Mutating a minibinder against a bacterial DUF5678 domain-containing protein

The target is a DUF5678 domain-containing protein from bacteria.

Target sequence: MKYLLLELNKEKYWLELDDERYANRQIILDECNKFHVSCMEDCLAEGIFNEADVEGNIINLAKQDFEDVWQSVLNEHKKQWKEIKQKYPVGVCVQGVNSYSYPQGTIVKGRNFIAIYTGDQPFYYNKCVQYKVKAYDDINMWLIVE

Starting binder sequence: KVSLKELFGKVFEFMRENKDNEILGEAYKKVNSGSRNIKIAIQILEETDESGLVIVEYLIIDKKKGIMDIYTFEFNKKTKEVKLLSHRIEPIPQ

Predicted structure:
């Protein structure tokens, strides 16, 4: 994993890049000082990040610099995430709507949870589907479903 | 089984390599724009183990215009080649 801060057009982009340079996590601070976080919103990086093609100022980060911002932005959701895990134990069926796809999987949105589907079975955008809880992603606060 | 990561990479490469094509060049511009209004959904329609072929719909969703460009690609897992089978435009479901 490599960690970058990109400063461009009064916006800040924190990037966690894997060895193939796909963004694994991203945080955006927009010019209105509103945070956008990849695990909660439609944040980004479907393509490979190429530093040579990017305008703006790039600052290399330590992992902890990225993690501090990530935890700070998600701090208010920690209590809710604990309650969600207690409500939806592994093996329980949940209903959600298939949303956008990322290299990590397809987001499934429930009424009070976010899940990720990483399977390979046919599925359709914007359909309400029943899934089974397989595991938890405590970093992204996602149910992992199948 | 094909992963979403491999599909994203191979389809993006295919669009970039064919950016002079009218249809694929327009797709490339949208995906490469960096706009937060452009989102992607992938629908794997069919995966055949014997042939190694994957039929996939690649939805380029424009949240600002309220439309989706739907591309049907064939991905060959053995050769790693991508072909465009069809393209259509639909409104975003509401």
């Amino acid at each position: 994993m490599k960690y970058l801060l990109l400063e461009l057009n009064k916006e800040k982009y924190w990037l966690e890049l894997d060895d193939e340079r796909y963004a694994n996590r991203q945080i955006i601070l927009d010019e209105c000082n509103k945070f956008h976080v990849s695990c909660m919103e439609d944040c980004l990086a479907e393509g490979i990040f190429n530093e040579a093609d990017v305008e703006g100022n790039i600052i290399n980060l330590a992992k902890q610099d990225f993690e501090d911002v990530w935890q700070s932005v998600l701090n208010e959701h920690k209590k809710q995430w604990k309650e969600i895990k207690q409500k939806y134990p592994v093996g329980v069926c949940v209903q959600g709507v298939n949303s956008y796809s990322y290299p990590q999987g397809t987001i499934v949105k429930g009424r009070n949870f976010i899940a990720i589907y990483t399977g390979d079975q046919p599925f359709y955008y914007n359909k309400c589907v029943q899934y089974k809880v397989k595991a938890y992603d405590d970093i992204n606060m996602w149910l992992i479903v199948e | 089984k094909v992963s979403l990561k491999e599909l994203f990479g191979k389809v993006f490469e295919f669009m970039r390599e064919n950016k002079d094509n009218e249809i694929l060049g327009e797709a490339y511009k949208k995906v490469n724009s960096g706009s937060r209004n452009i989102k992607i959904a992938i629908q794997i329609l069919e995966e055949t183990d014997e042939s190694g072929l994957v039929i996939v719909e690649y939805l380029i969703i424009d949240k600002k215009k309220g439309i989706m460009d739907i591309y049907t690609f064939e991905f060959n897992k053995k050769t790693k080649e991508v072909k465009l089978l069809s393209h259509r435009i639909e409104p975003i479901p509401q």

All structures here are computed, and every effect comes from comparing the scores of predicted interfaces, so nothing has been measured.

The first mutant is L4I + R36N + Q43M, and its predicted affinity is about the same as that of the starting design, which remains the parent sequence. In a binder loop, N36 loses arginine's salt bridge to target E11, but still rests on I28 and adds C43. On the binder's first strand, M43 trades a hydrogen bond to the backbone of target Y125 for packing across F123, Y124 and Y125. In the first helix, I4 slips off target P103 and G105. Binder F12 and Y28 also reach target N50, so gains and losses may cancel.

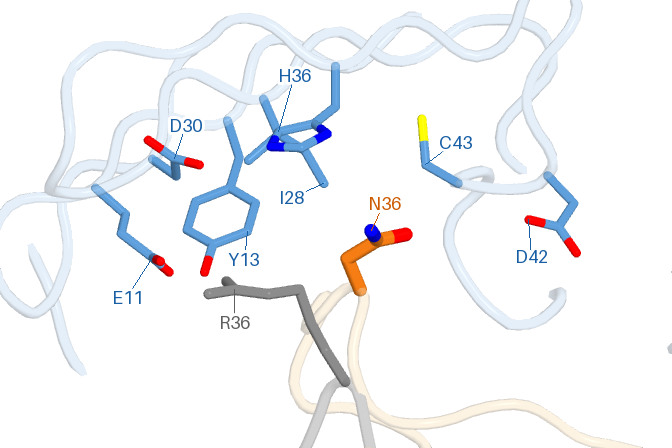
R36N with target E11, I28 and C43, showing the old side chain in gray, the new one in orange and target residues in blue. Each close-up shows one of several predicted models, with close polar atoms joined by dashes; the text goes by what most predictions agree on, which may be fewer bonds.

I40Q is predicted to impair binding. This first-strand residue pairs backbone to backbone with target S101 and lies against E46, and glutamine preserves both interactions. However, binder I42 stops packing on S101. Isoleucine's branched, nonpolar side chain favors a strand, so it may hold this stretch in shape better than a flexible amide does.

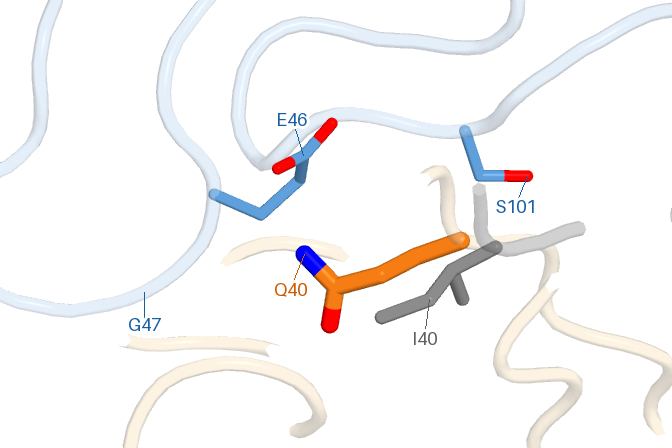
I40Q with target E46, G47 and S101.

L4V is predicted to be harmless, with no gain over the parent sequence. The shorter side chain leaves target P103 and G105 and only grazes Y102, while binder Y28 picks up target N50 and D53. Leucine's exact fit here appears dispensable.

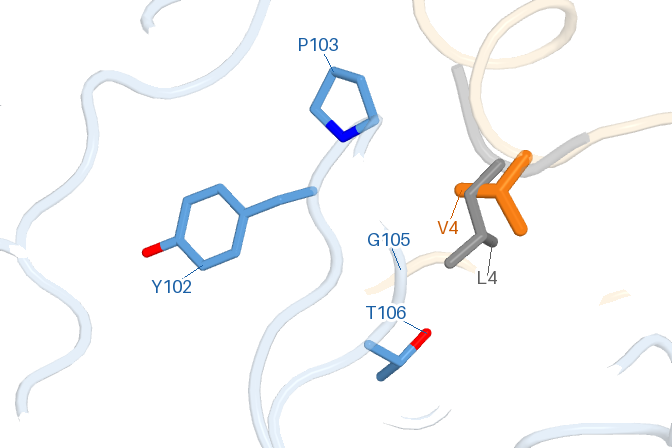
L4V with target Y102, P103 and G105.

With K39R, predicted affinity decreases. The lysine, on the binder's first strand, hydrogen bonds to the backbone of target D42 and packs against D42 and Y100. Arginine does all that and adds a salt bridge to D42. But binder I61, M68 and P93 lose touch with target Y100, Y125 and N126, respectively. The broader tip may disturb how the neighboring sheet sits, outweighing the new charge pair.

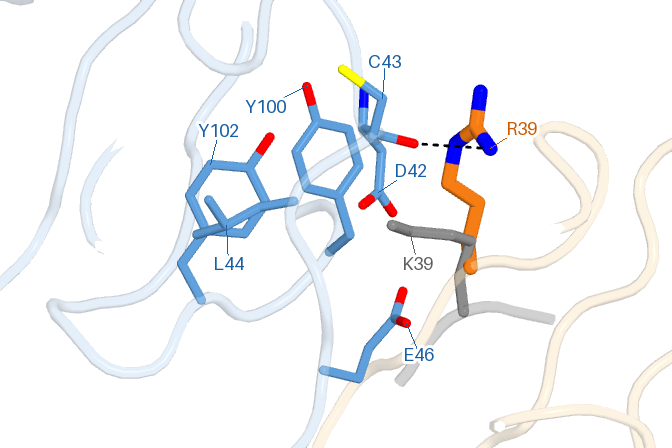
K39R with target D42, Y100 and Y102.

L4I + M68S + I92K is inferior by the score. Binder I4 now touches target G105 and F123. On the third strand, serine gives up methionine's contact with target Y125, and in the tail, K92 loses isoleucine's faint contact with the same ring. Removing nonpolar cover from Y125 is a plausible cause, though the three mutations cannot be separated.

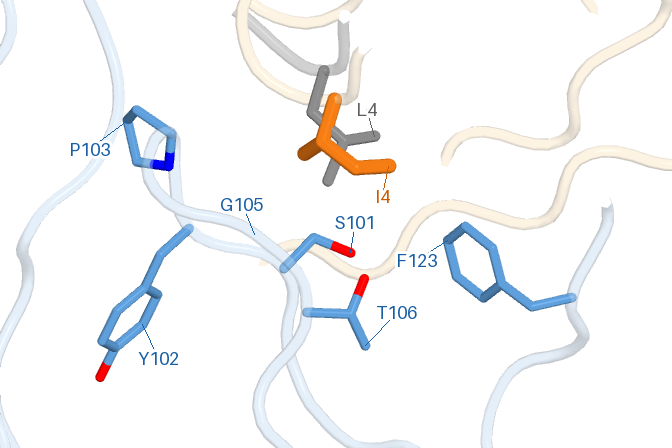
L4I with target P103, G105 and F123.

Predicted binding is weaker with R36Y. Tyrosine lies on target I28 and C43 but cannot replace the salt bridge to E11. Asparagine had the same contacts in the first mutant without a net penalty, so the missing charge may not be the whole explanation. The rigid ring might fit poorly, or the mutations accompanying asparagine might have compensated.

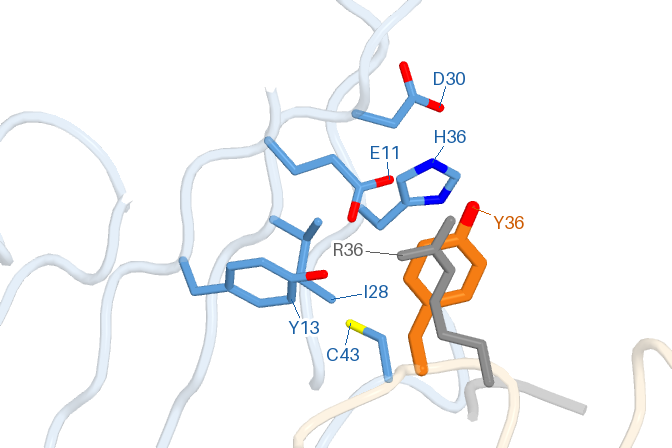
R36Y with target E11, I28 and C43.

G9L leaves predicted affinity essentially unchanged. Glycine in the binder's first helix hardly reaches target Y22, whereas leucine packs on E20 and Y22 and hydrogen bonds to Y22 through its backbone. Meanwhile binder K5 comes off Y22 and F8 moves from target E46 to Y22. The extra bulk seems mostly to reshuffle existing contacts.

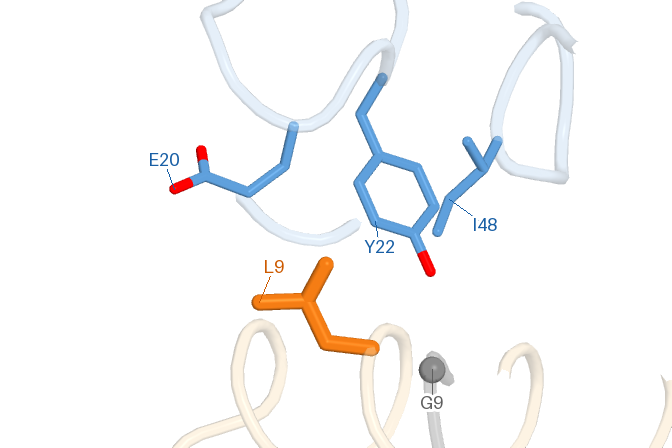
G9L with target E20, Y22 and I48.

Q43K is predicted to be harmful. Lysine still lies against target Y124 but loses glutamine's hydrogen bond to the Y125 backbone. Methionine also lacked that bond in the first mutant, yet covered more of the aromatic patch. My inference is that this position needs either the bond or broad packing, and lysine supplies neither.

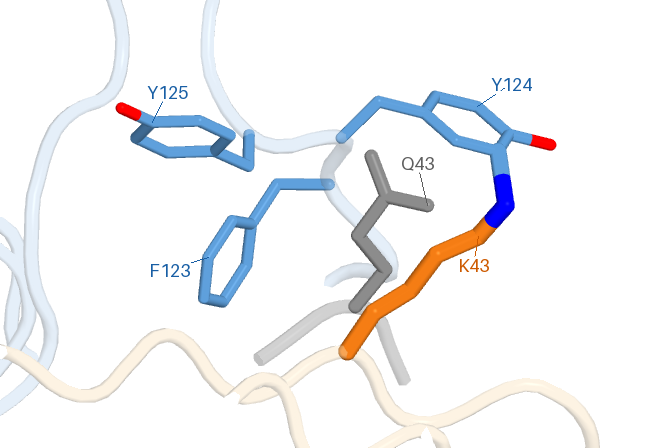
Q43K with target F123, Y124 and Y125.

K1D makes no real difference to predicted binding. The binder's first residue goes from resting on target D120 to just brushing it. Reversing a charge beside an aspartate could be costly, but a chain end can probably move aside.

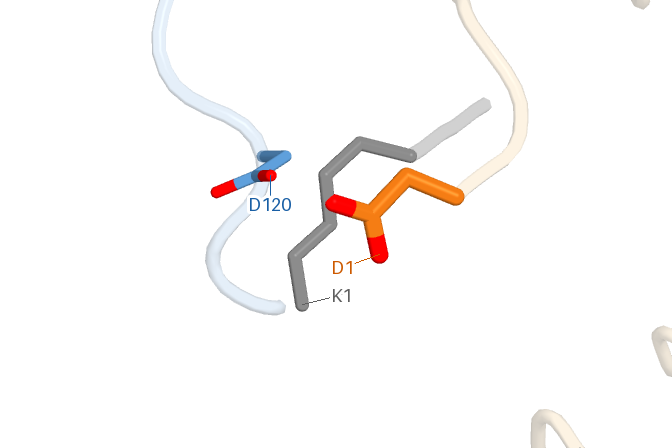
K1D with target D120.

K1R likewise ties with the parent sequence by the score. Arginine keeps the positive charge but forms no salt bridge with target D120, making only glancing contact. With either charge tolerated, this position appears to contribute little.

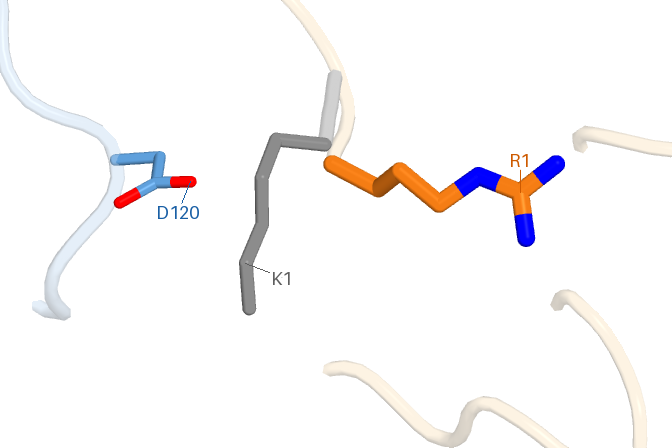
K1R with target D120.

K39M lowers predicted affinity. Methionine has roughly lysine's shape and still packs on target D42 and Y100, but it has no amino group to donate a hydrogen bond to the D42 backbone. As with arginine, binder I61 and P93 lose target Y100 and N126. A nonpolar chain alone is apparently not enough.

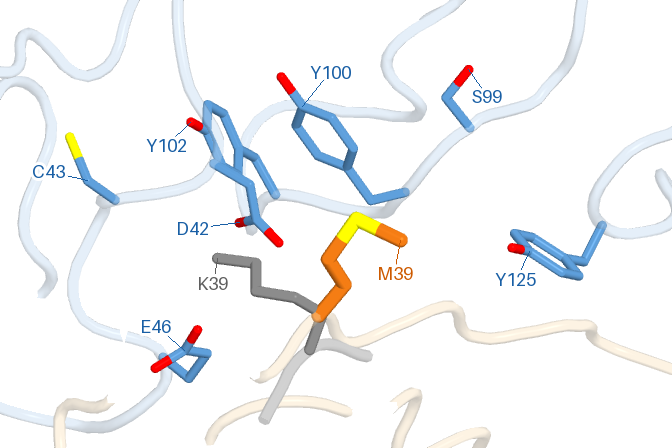
K39M with target D42, Y100 and Y102.

I42S + Q43V + L45I is predicted to impair binding severely, and no reliable complex emerges. All three mutations lie on the binder's first strand. In the parent sequence, I42 packs on target S101 and bonds to it through its backbone, Q43 engages Y124 and Y125, and L45 skims Y124. Serine is a much smaller, polar replacement, and valine cannot make glutamine's hydrogen bond. That could undermine the strand's docking, but there are no trustworthy new contacts to inspect.

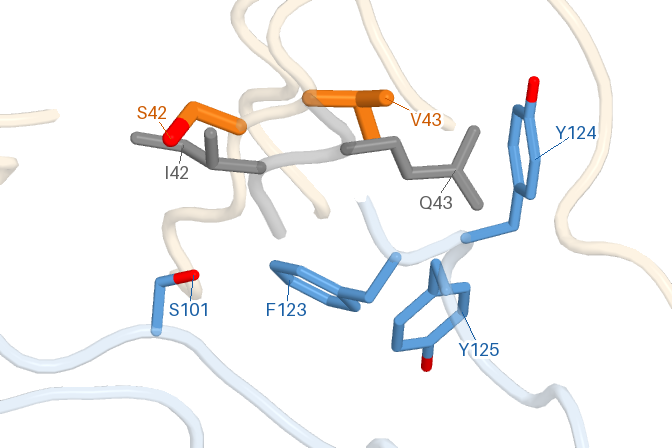
Q43V and I42S with target S101, Y124 and Y125.

For K1N + L4I + K5R, predicted affinity holds steady. Binder N1 hydrogen bonds to target D120, while I4 makes only light contacts around G105. In the first helix, R5 retains lysine's salt bridges to target D18 and E20 and its packing on Y22 and P103, though the backbone bond to P103 goes. Either long, positive side chain seems to suit this acidic patch.

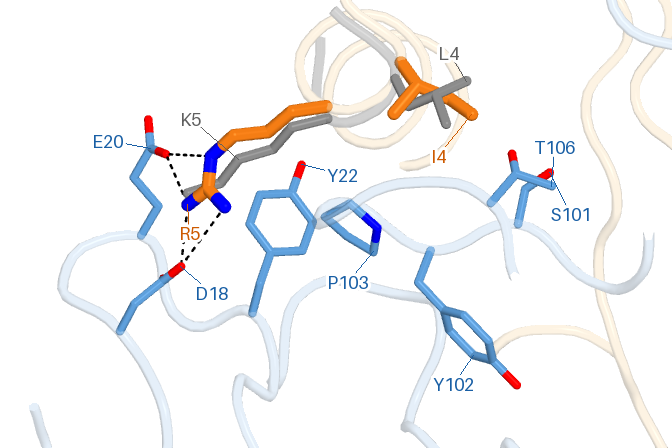
K5R and L4I with target D18, E20, Y22 and P103.

Predicted binding is far weaker for K1R + K39A + I40A. Binder R1 now forms a salt bridge with target D120, but A39 is too short to bond to D42 or pack properly on Y100. A40 keeps the backbone pairing with target S101, while binder A41 and I42 lose their packing on Y125 and S101. Since K1R alone is neutral, the two truncations are the likely culprits, in unknown proportion.

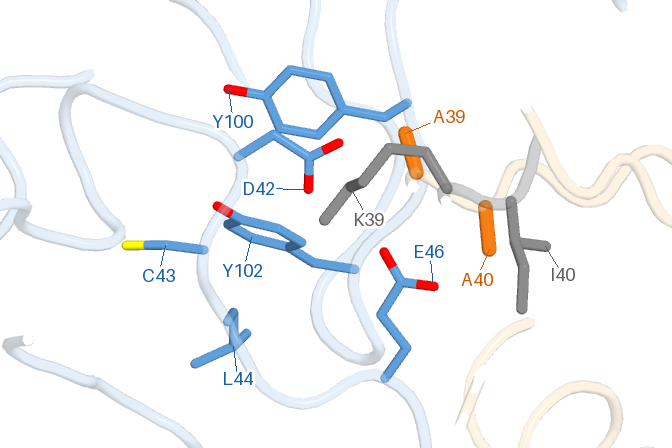
K39A and I40A with target D42, E46 and Y100.

L4M + F8L + I44E causes a large decrease in predicted affinity, leaving the binder without a dependable placement. In the parent sequence, binder L4 rests on target P103 and G105, F8 in the same helix spans E46 and S101 through P103, and I44 on the first strand lightly touches P122 and F123. Losing the ring at position 8 or putting a charge at nonpolar position 44 could each be disruptive, and this mutant cannot apportion the blame.

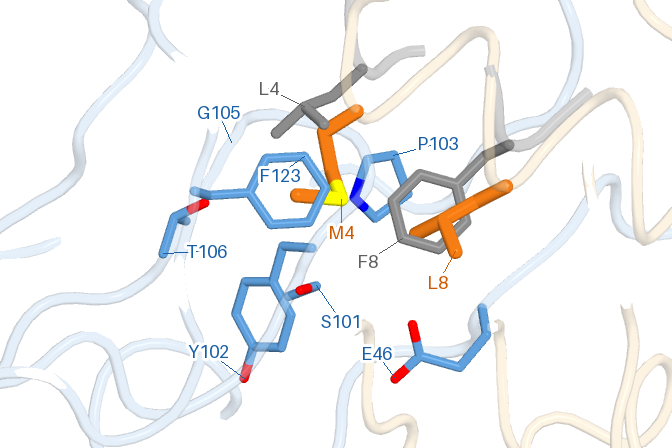
L4M and F8L with target E46, S101, Y102, P103 and G105.

K39T is predicted to weaken binding. Threonine hydrogen bonds to target D42 and packs on D42 and Y100, but lysine's bond to the D42 backbone is gone. Once again, binder I61 leaves target Y100 and P93 leaves N126. Arginine, methionine and threonine all share those losses, suggesting that lysine's particular reach and small charged tip help seat the sheet.

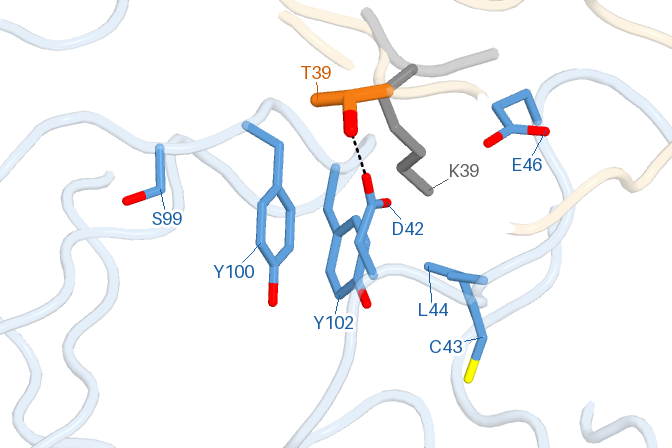
K39T with target D42, C43 and Y100.

With G34P, predicted affinity increases, and this mutant becomes the parent sequence. The glycine, in a binder loop, has no stable contact with the target. Proline packs into a hydrophobic patch formed by target L6, Y13 and F49, and its backbone accepts a hydrogen bond from Q26. Its ring supplies nonpolar surface and probably stiffens the loop. Binder F12 and Y28 also engage target N50, although that happened in the neutral first mutant too. The gain comes despite losing the salt bridge from binder R36 to target E11.

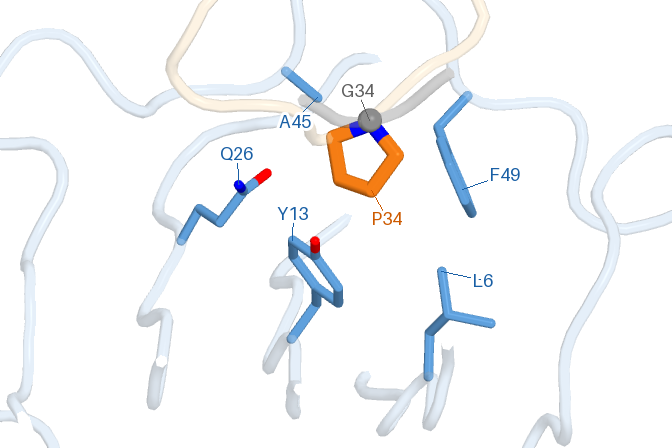
G34P with target L6, Y13, Q26 and F49, with the old binder overlaid on the new pose.

F8H + K29R + I61L, added to G34P, is predicted to improve binding, and all three mutations are kept. Histidine gives up phenylalanine's packing on target S101 and Y102, but stays on P103 and hydrogen bonds to the S101 backbone, which a phenyl ring cannot do. On the binder's second strand, L61 keeps target Y125 and releases Y100, which now hydrogen bonds to binder K63. Position 29, in the second helix, has no lasting target contact before or after. The new polar bonds may explain the gain, but no single mutation can be credited.

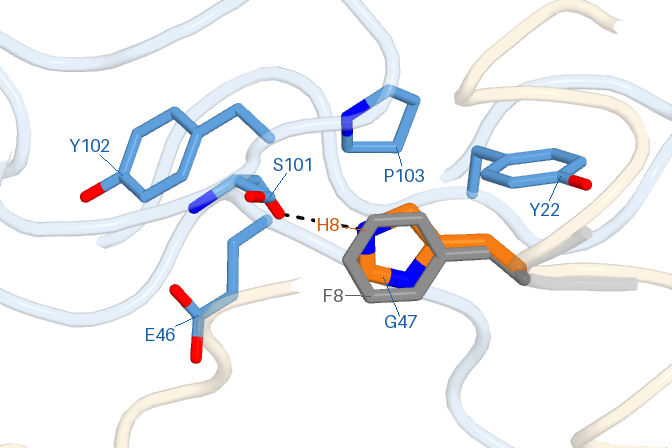
F8H with target S101, Y102 and P103.

The best design overall is therefore F8H + K29R + G34P + I61L, which has a confidently predicted interface and is superior to the start by the score.

Final binder sequence: KVSLKELHGKVFEFMRENKDNEILGEAYRKVNSPSRNIKIAIQILEETDESGLVIVEYLILDKKKGIMDIYTFEFNKKTKEVKLLSHRIEPIPQ

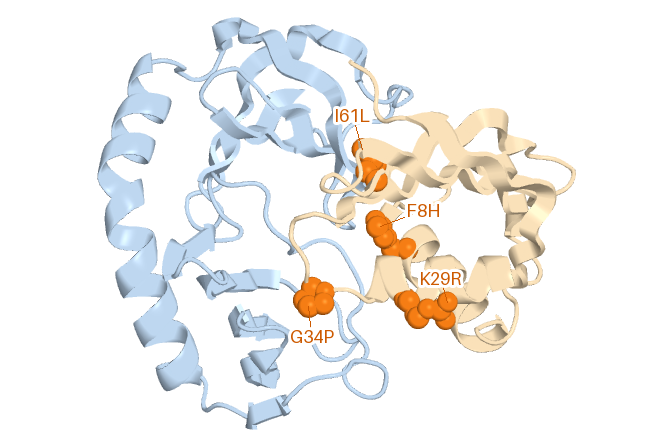
The final complex, with the target in pale blue, the binder in pale orange and side chains that differ from the start as orange spheres.

For this target, the predictions favor a binder strand that pairs with target S101, with isoleucines at binder positions 40 and 42 and lysine at 39 reaching the backbone of target D42. They favor nonpolar cover for target Y125, supplied by binder A41, L59, L61, M68 and P93, with glutamine at 43 bonding to its backbone. Proline at binder 34 suits the target's L6, Y13 and F49 patch, the clearest gain from a single mutation.

In the first helix, the favored pattern is a positive side chain at binder 5 facing target E20 and a ring at 8 against P103, with histidine in the best combination. Binder F12, Y28 and N32 extend the final interface to target N50, while K19 pairs with D53. Binder position 1 is permissive, 4 accepts valine or isoleucine, and 9 has room for leucine.

The predictions argue against replacing binder K39, shrinking the first strand's nonpolar side chains or making them polar, stripping cover from target Y125, and placing lysine at binder 43 or tyrosine at 36. An added salt bridge does not guarantee stronger predicted binding, especially when nearby packing is lost.